# Reshaping a nanobody against a RelE/ParE family toxin

The target was a bacterial RelE/ParE family toxin from a type II toxin-antitoxin system. Its binding site was a largely helical surface where nonpolar side chains lay among acidic ones.

Target sequence: MKLRFLEPAEAEMMEAAAYYEVQVERLGTNFLDIIEAAVAEIIENPGTWPKNELGIQRRLVRRFPYSILYAVHEDEVIITAIMHQKQKPRYWIGRL

Starting nanobody: EVQLVESGGGLVQAGGSLRLSCVASGIISKFSTLAWYRQPPGNERDWVATIFRSITMYADSVKGRFTVSRDNAKNTLYLQMNSLEPEDTATYYCWDNSAQIWGQGTLVTVSS

Folding the sequences together gives this model.
């Protein structure tokens, strides 16, 4: 199973990690490790988390106010957003 | 048990370049988040750069001048530092988040 981040999702992840790292030393690296573990679980069992009518699935990220939004297309997991819980619902829809 | 050893520090003229290496005594997971930090004399340790898989991130103060990279075959993390400024003077530390370990540090001194 292949993995790809859409550019906006990658930017969101990088911005969040940098924000946390500036606040508390190594909090950004902890955020990224939690994202890595969550993505690894998604790759292993891509159908596990809830899916909406557009085929986009959402997984909560533990310890941080974020969700991972993704789609499965053929043999690829595509991360469409690293979504902060305060973002407007469906702000990511233009990325599809 | 993994140990990290930094090298490549030294005295360099402003505008110069250095390449730091951080060599692990054991295997570094290719999925571990690896990072560089630095501690300027008399100041707190600051974040410099992070590498997560193939994705790199930089503190604003070093963007465009520093490049972080990893060679998984050699268990080595690198920091290429270009256009060095006196404000880059610090002890540079590598961090392996999966192993939860620091290196011992390598001193970089940038003279004007």
């Amino acid at each position: 199973m292949k993995l790809r981040f859409l550019e906006p999702a990658e930017a969101e992840m990088m911005e969040a990690a940098a924000y946390y790292e500036v606040q508390v030393e190594r909090l950004g690296t902890n955020f990224l490790d939690i994202i890595e573990a969550a993505v690894a679980e998604i790759i292993e069992n891509p159908g596990t988390w809830p899916k909406n009518e557009l085929g986009i699935q959402r997984r909560l990220v533990r310890r941080f106010p974020y969700s991972i939004l993704y789609a499965v297309h053929e043999d690829e997991v595509i991360i469409t957003a690293i979504m902060h819980q305060k973002q407007k619902p469906r702000y990511w829809i233009g990325r599809l | 048990e993994v140990q990290l050893v930094e090298s490549g520090g030294g005295l360099v003229q402003a505008g110069g370049s250095l390449r730091l290496s951080c060599v692990a005594s054991g295997i570094i997971s290719k999925f571990s988040t690896l990072a560089w930090y630095r501690q300027p004399p008399g100041n707190e340790r600051d974040w410099v750069a992070t590498i997560f898989r193939s994705i790199t991130m930089y503190a604003d103060s070093v963007k465009g001048r520093f490049t972080v990279s990893r060679d998984n075959a050699k268990n080595t993390l690198y920091l290429q530092m270009n256009s060095l400024e006196p404000e880059d003077t610090a002890t540079y530390y590598c961090w392996d988040n999966s192993a939860q370990i620091w290196g011992q540090g390598t001193l970089v001194t940038v003279s004007s």

All structures and binding outcomes here were computational estimates, and none was measured. Each mutant was made from, and compared with, the best nanobody so far, called the incumbent. Numbering runs sequentially along each chain, and residues belong to the binder unless marked as the target's.

## 1. F31L+T33L+R53K

With F31L+T33L+R53K, the nanobody was predicted to bind far worse. In CDR1, F31 had rested against target E36, while T33 touched target T29 and L32 and hydrogen-bonded to target D33. In CDR2, R53 had formed a salt bridge with target E36. The mutant could not be placed reliably, so the loss of the threonine hydroxyl was only one possible cause.

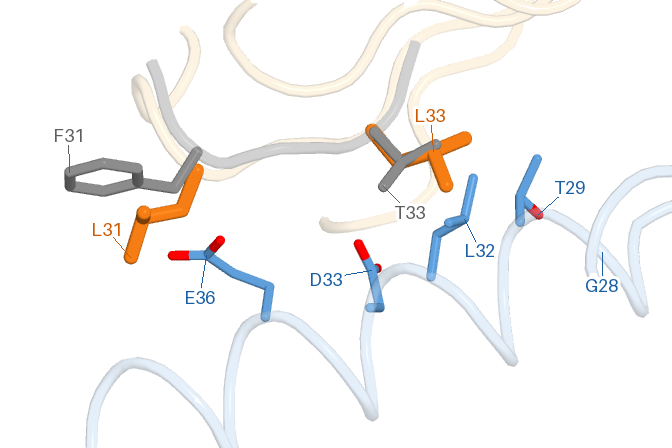
T33L and F31L laid onto the earlier pose near target T29, L32, D33 and E36, with old side chains gray, new ones orange and target residues blue. Only one of the repeated predictions is pictured each time, with dashes for its possible hydrogen bonds; some don't hold up in repeat predictions, and the text doesn't count them.

## 2. F52N+I55V+M57L

The computed effect of F52N+I55V+M57L was favorable for binding, and this CDR2 mutant became the incumbent. V55 kept isoleucine's contacts with target E10 and M14 and added target M13. However, L57 retained target M14 and A17 while losing A18 and L32, and N52 only grazed target L32 and E36, where phenylalanine had sat closely. These mostly thinner contacts did not explain the gain.

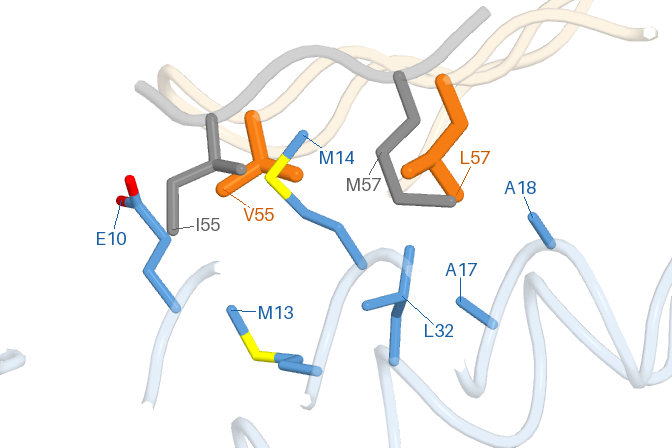
M57L and I55V beside target E10, M13, M14 and A17.

## 3. I28T+N52F+S98R

When I28T+N52F+S98R was modeled, the complex was stabilized, and all three mutations were carried forward. The restored F52 again covered target M13, L32 and E36. In CDR3, S98 had merely brushed target D33, whereas the longer, positive R98 made a backbone hydrogen bond with target E36 and a salt bridge with target E44. Position 28 made no lasting contact either way.

The pose also shifted, bringing F31 against target L3 and I43, so no single mutation could be credited.

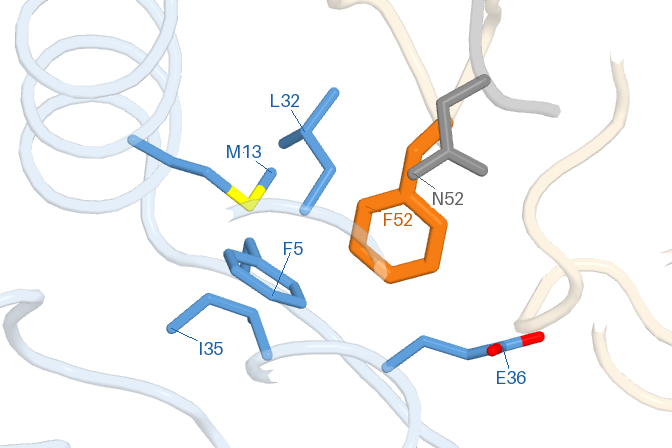
N52F among target F5, M13, L32 and E36.

## 4. R53V+A99R

With R53V+A99R, the nanobody was expected to bind better, giving a new incumbent. V53 lay against target F5, E10 and M13 as arginine had, but gave up the salt bridge to target E10. A compact nonpolar side chain may have suited this partly hydrophobic patch. Neither A99 nor R99 held a steady contact, although the added charge might have complemented the acidic surface.

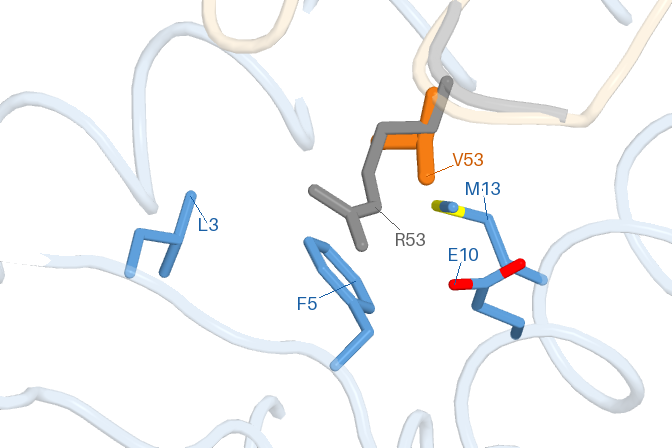
R53V beside target L3, F5, E10 and M13.

## 5. F31Y+V53D+R98H

The predicted effect of F31Y+V53D+R98H was strongly unfavorable. The nanobody adopted a different pose: position 31 moved from target L3 to L6 and P8, and D53 left valine's patch to pair with target R4. H98 only skimmed target I93 and G94, abandoning arginine's hold on target E36. The new salt bridge evidently did not make up for the old interface.

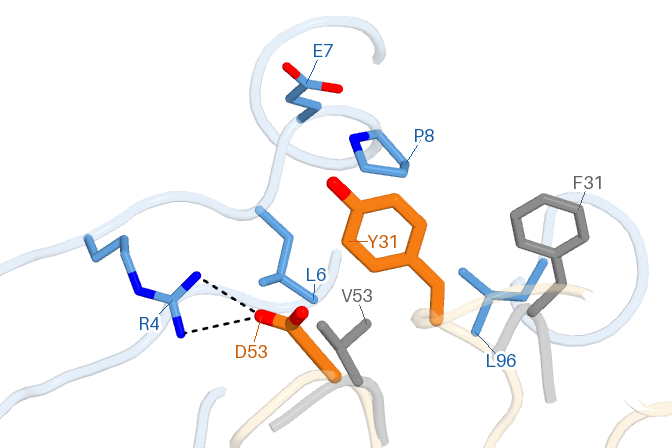
F31Y and V53D near target R4, L6 and P8, with the old binder laid onto the new pose.

## 6. S32A+F52M+R98A

When S32A+F52M+R98A was modeled, the complex was greatly destabilized, and no dependable pose emerged. S32 had scarcely reached target E36, so the likelier losses were the F52 ring against target M13 and L32, and the R98 side chain along target E36 and A40.

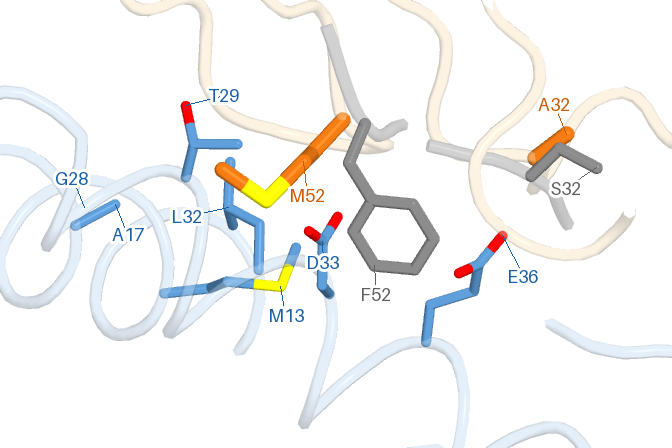
F52M and S32A laid onto the earlier pose near target M13, L32 and E36.

## 7. F52M+L57W

With F52M+L57W, predicted binding was far worse, and the nanobody's placement became uncertain. L57 had fitted among target A17, E21, G28, T29 and L32, where tryptophan may have been too bulky. Methionine also replaced the flat ring at 52 with a flexible chain, and either change could have been responsible.

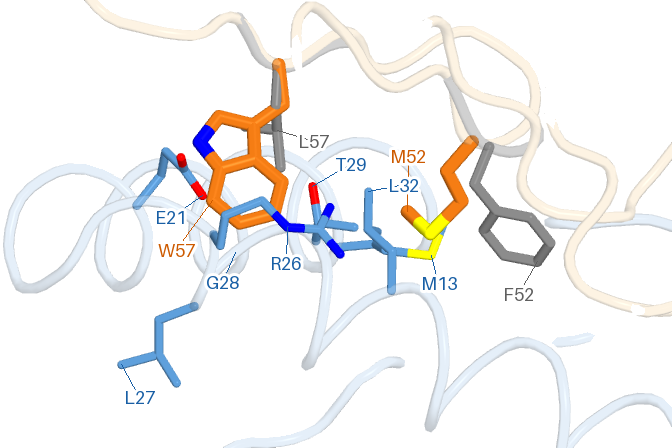
L57W and F52M laid onto the earlier pose near target M13, E21, G28 and L32.

## 8. L34M+V53L+R98A

The computed effect of L34M+V53L+R98A was strongly unfavorable. Position 34 had no stable target contact before or after. L53 still met target F5 and E10 but lost M13, suggesting that shape mattered as well as hydrophobicity. A98 hardly reached target E36, losing arginine's backbone hydrogen bond there and its contact with target A40.

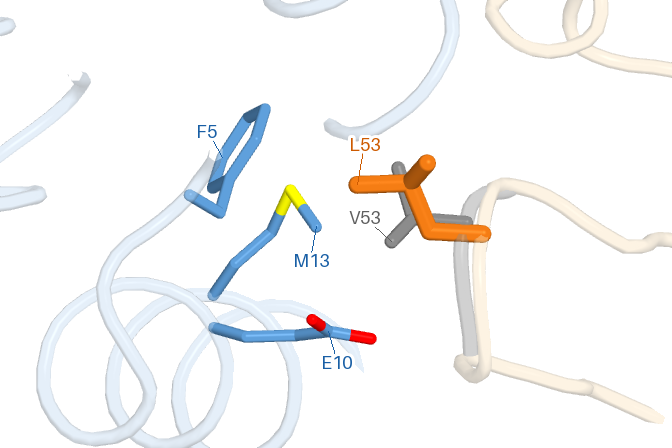
V53L beside target F5, E10 and M13.

## 9. F52I+R98S

When F52I+R98S was modeled, the complex was greatly destabilized and had no trustworthy pose. Branched isoleucine may have fitted poorly where the ring had met target M13 and L32, and serine lacked arginine's reach along target E36 and A40. Early incumbents had carried S98, however, so serine there did not always prevent a modeled complex.

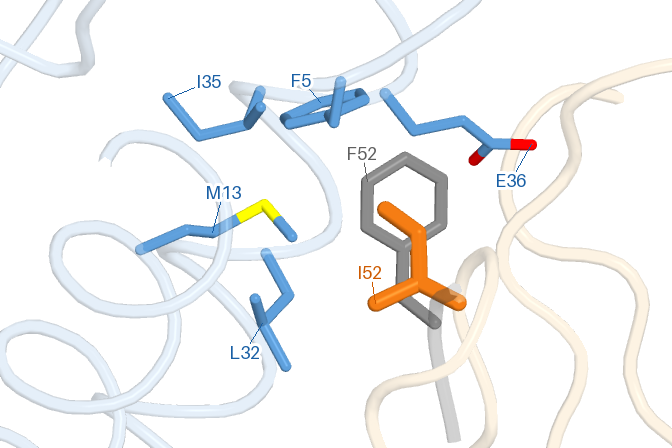
F52I among target F5, M13, L32 and E36.

## 10. V55F+R98G

With V55F+R98G, the nanobody was predicted to bind far worse and could not be positioned with confidence. V55 had nestled against target M13, M14 and L32, a space that phenylalanine might have crowded. Glycine meanwhile removed the whole side chain that had lain along target E36 and A40.

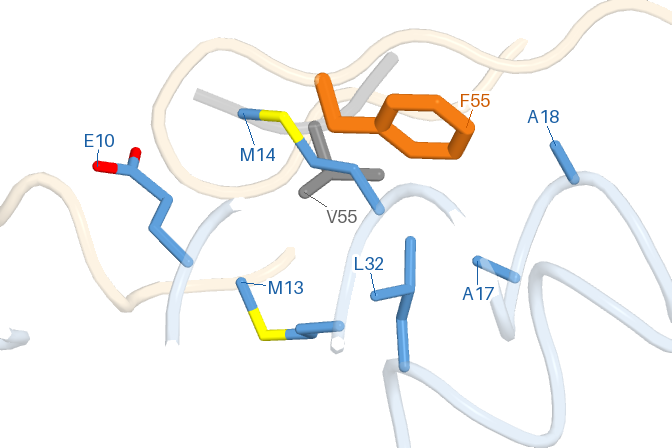
V55F near target M13, M14, A17 and L32.

## 11. F52N+S54R+V55F

The modeled effect of F52N+S54R+V55F was strongly unfavorable. N52 kept only a glancing contact with target L32, R54 lost serine's hydrogen bond to target E10, and F55 retained only target M14. The pose shifted, and framework W47 parted from target E25 and R26. F52N had been part of an improvement in mutant 2, so its cost probably depended on context, or the other mutations did the damage.

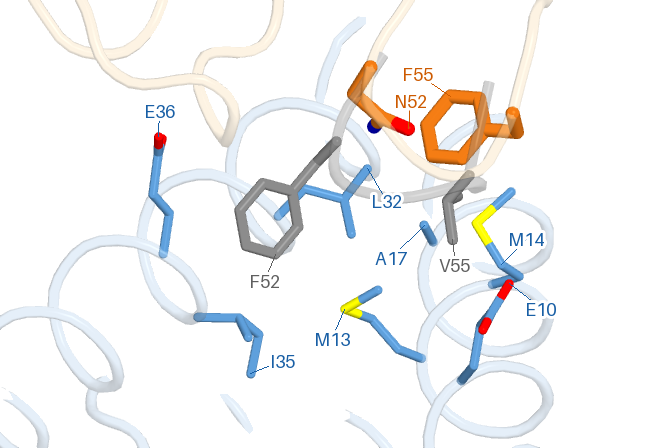
V55F and F52N near target M13, M14, L32 and E36.

## 12. S29I+S32K

When S29I+S32K was modeled, the complex was stabilized, and this mutant became the incumbent. K32 lay against target E36, which serine had only grazed, while position 29 remained without a steady contact. F31 gained target F5, and the bonds to target E36 were rearranged: T33 added a hydrogen bond and R99 a salt bridge, as N97 and R98 lost hydrogen bonds. A long, positive side chain plausibly suited this acidic spot, although S32K was not tested alone.

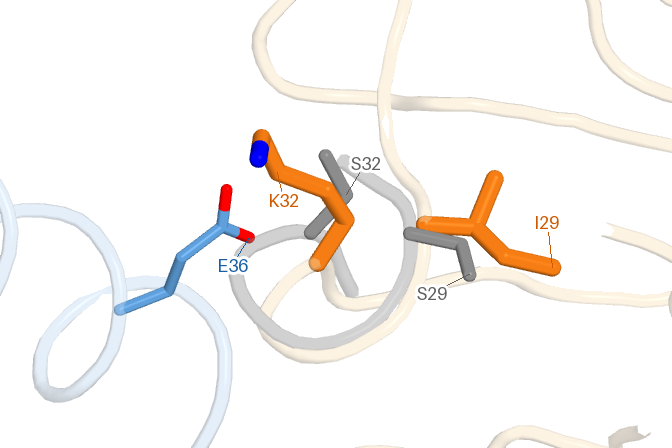
S32K and S29I with target E36.

## 13. T33H+V53D+R99K

With T33H+V53D+R99K, binding was expected to be far worse. H33 reached target T29 and D33 but lost threonine's side-chain hydrogen bond to target E36, and K99 did not keep arginine's salt bridge to that residue. D53 lost valine's contact with target F5 and placed a negative charge near target E10, probably causing repulsion.

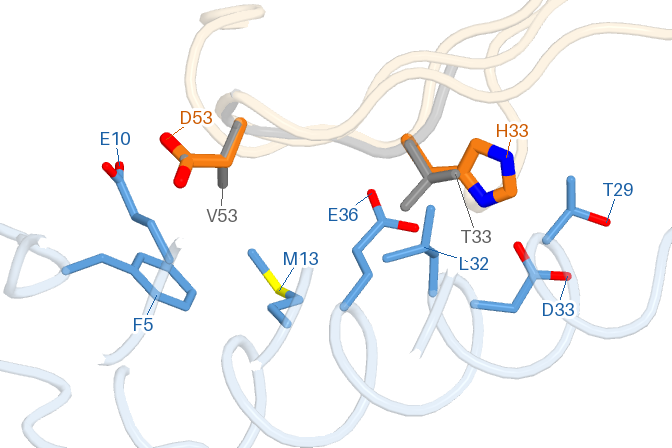
T33H and V53D near target F5, E10, D33 and E36.

## 14. K32A+F52R+R98S

The predicted effect of K32A+F52R+R98S was strongly unfavorable, leaving no reliable pose. K32 had leaned on target E36, and R98 had formed a salt bridge with it. Removing both, while putting a charge where F52 had met target F5, M13 and L32, probably harmed the polar and nonpolar parts of the interface together.

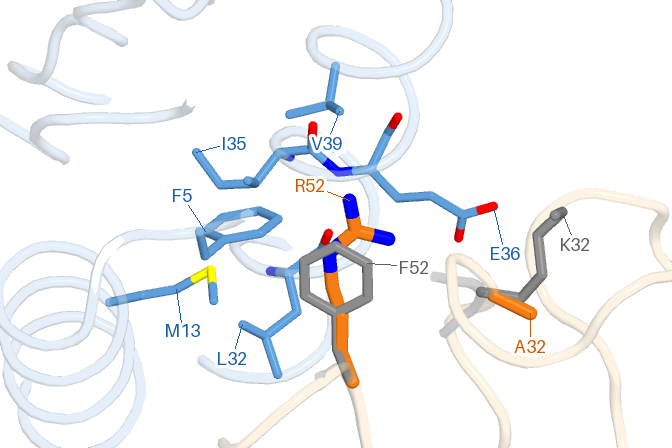
F52R and K32A laid onto the earlier pose near target F5, M13, L32 and E36.

## 15. F31L+R98P+R99S

When F31L+R98P+R99S was modeled, the complex was destabilized. L31 kept phenylalanine's contact with target L3 but lost target F5, and neither P98 nor S99 could replace the arginine salt bridges to target E36. K32 formed its own salt bridge there, which may explain why the decline was milder than in other mutants that replaced R98.

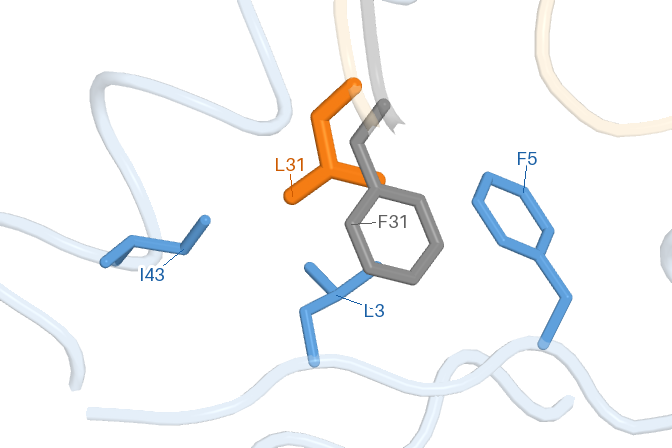
F31L beside target L3, F5 and I43.

## 16. F31K+T33Y+T50Q

With F31K+T33Y+T50Q, predicted binding was far worse, and no convincing arrangement was found. Lysine put a charge where F31 had met nonpolar target L3 and F5. T33 and T50 had hydrogen-bonded to target E36 and T29, respectively, and their larger replacements may not have fitted at such short range.

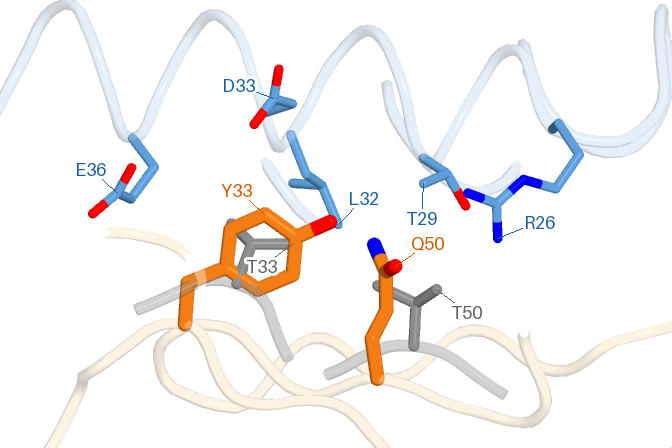
T33Y and T50Q near target T29, D33 and E36.

## 17. F31L+F52A+L57I

The computed effect of F31L+F52A+L57I was strongly unfavorable. L31 left target L3 and F5, A52 kept only target L32 from the ring's former neighbors, and I57 lost target E21 and G28. S54 and V55 gained contacts, but apparently too little to offset the thinner nonpolar packing.

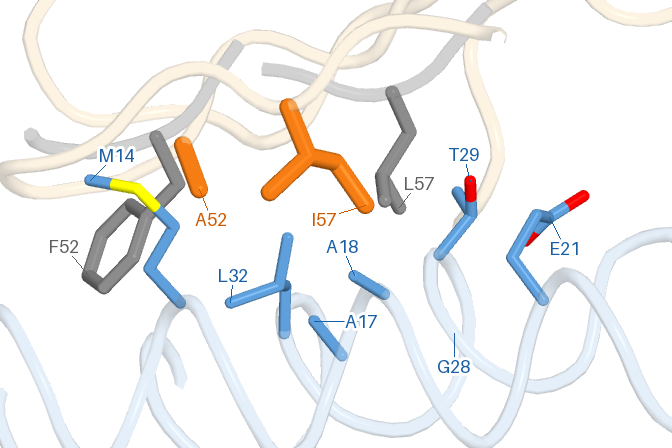
L57I and F52A near target A17, E21, G28 and L32.

## 18. K32P+S54A+L57I

When K32P+S54A+L57I was modeled, the complex was greatly destabilized. Here I57 kept leucine's contacts with target A17, E21, G28 and L32, pointing toward the other mutations. A54 lacked the hydroxyl that had bonded to target E10, and P32 only brushed target E36, where lysine had rested. Proline may also have distorted CDR1, since F31 lost target F5.

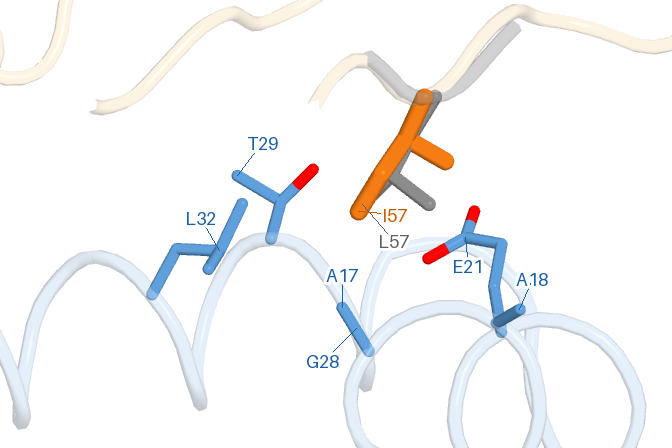
L57I among target A17, E21, G28 and L32.

## The resulting design

Mutant 12 was the best overall and was predicted to bind far better than the starting nanobody. It carried I28T+S29I+S32K+R53V+I55V+M57L+S98R+A99R, with the original F52 restored.

Final sequence: EVQLVESGGGLVQAGGSLRLSCVASGITIKFKTLAWYRQPPGNERDWVATIFVSVTLYADSVKGRFTVSRDNAKNTLYLQMNSLEPEDTATYYCWDNRRQIWGQGTLVTVSS

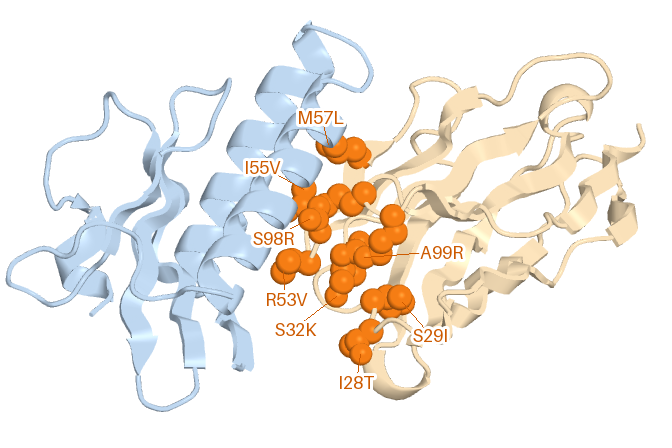
The whole final complex, with the target pale blue, the binder pale orange and side chains that differ from the start as orange spheres.

## What this target wanted from a binder

The predictions favored nonpolar coverage of the target's hydrophobic surface. Aromatic F31 met target L3 and F5, and F52 spanned target F5, M13 and L32. Compact valines at 53 and 55 sat against target M13, and L57 extended the coverage to target A17 and G28.

They also favored long, positive side chains around target E36, supplied by K32, R98 and R99. Every mutant that replaced R98 fared worse, though always with other mutations present. Small hydroxyl side chains at 33, 50 and 54 hydrogen-bonded to target E36, T29 and E10, respectively, while N97 bonded to target D33, and framework Y37 and W47 met the edge around target R26.

Because mutations came in groups, these preferences remained inferences. In the final setting, the predictions argued against replacing the rings at 31 and 52, adding bulk at 33, 50, 55 or 57, placing an acid at 53 or proline at 32, and stripping positive charge from around target E36.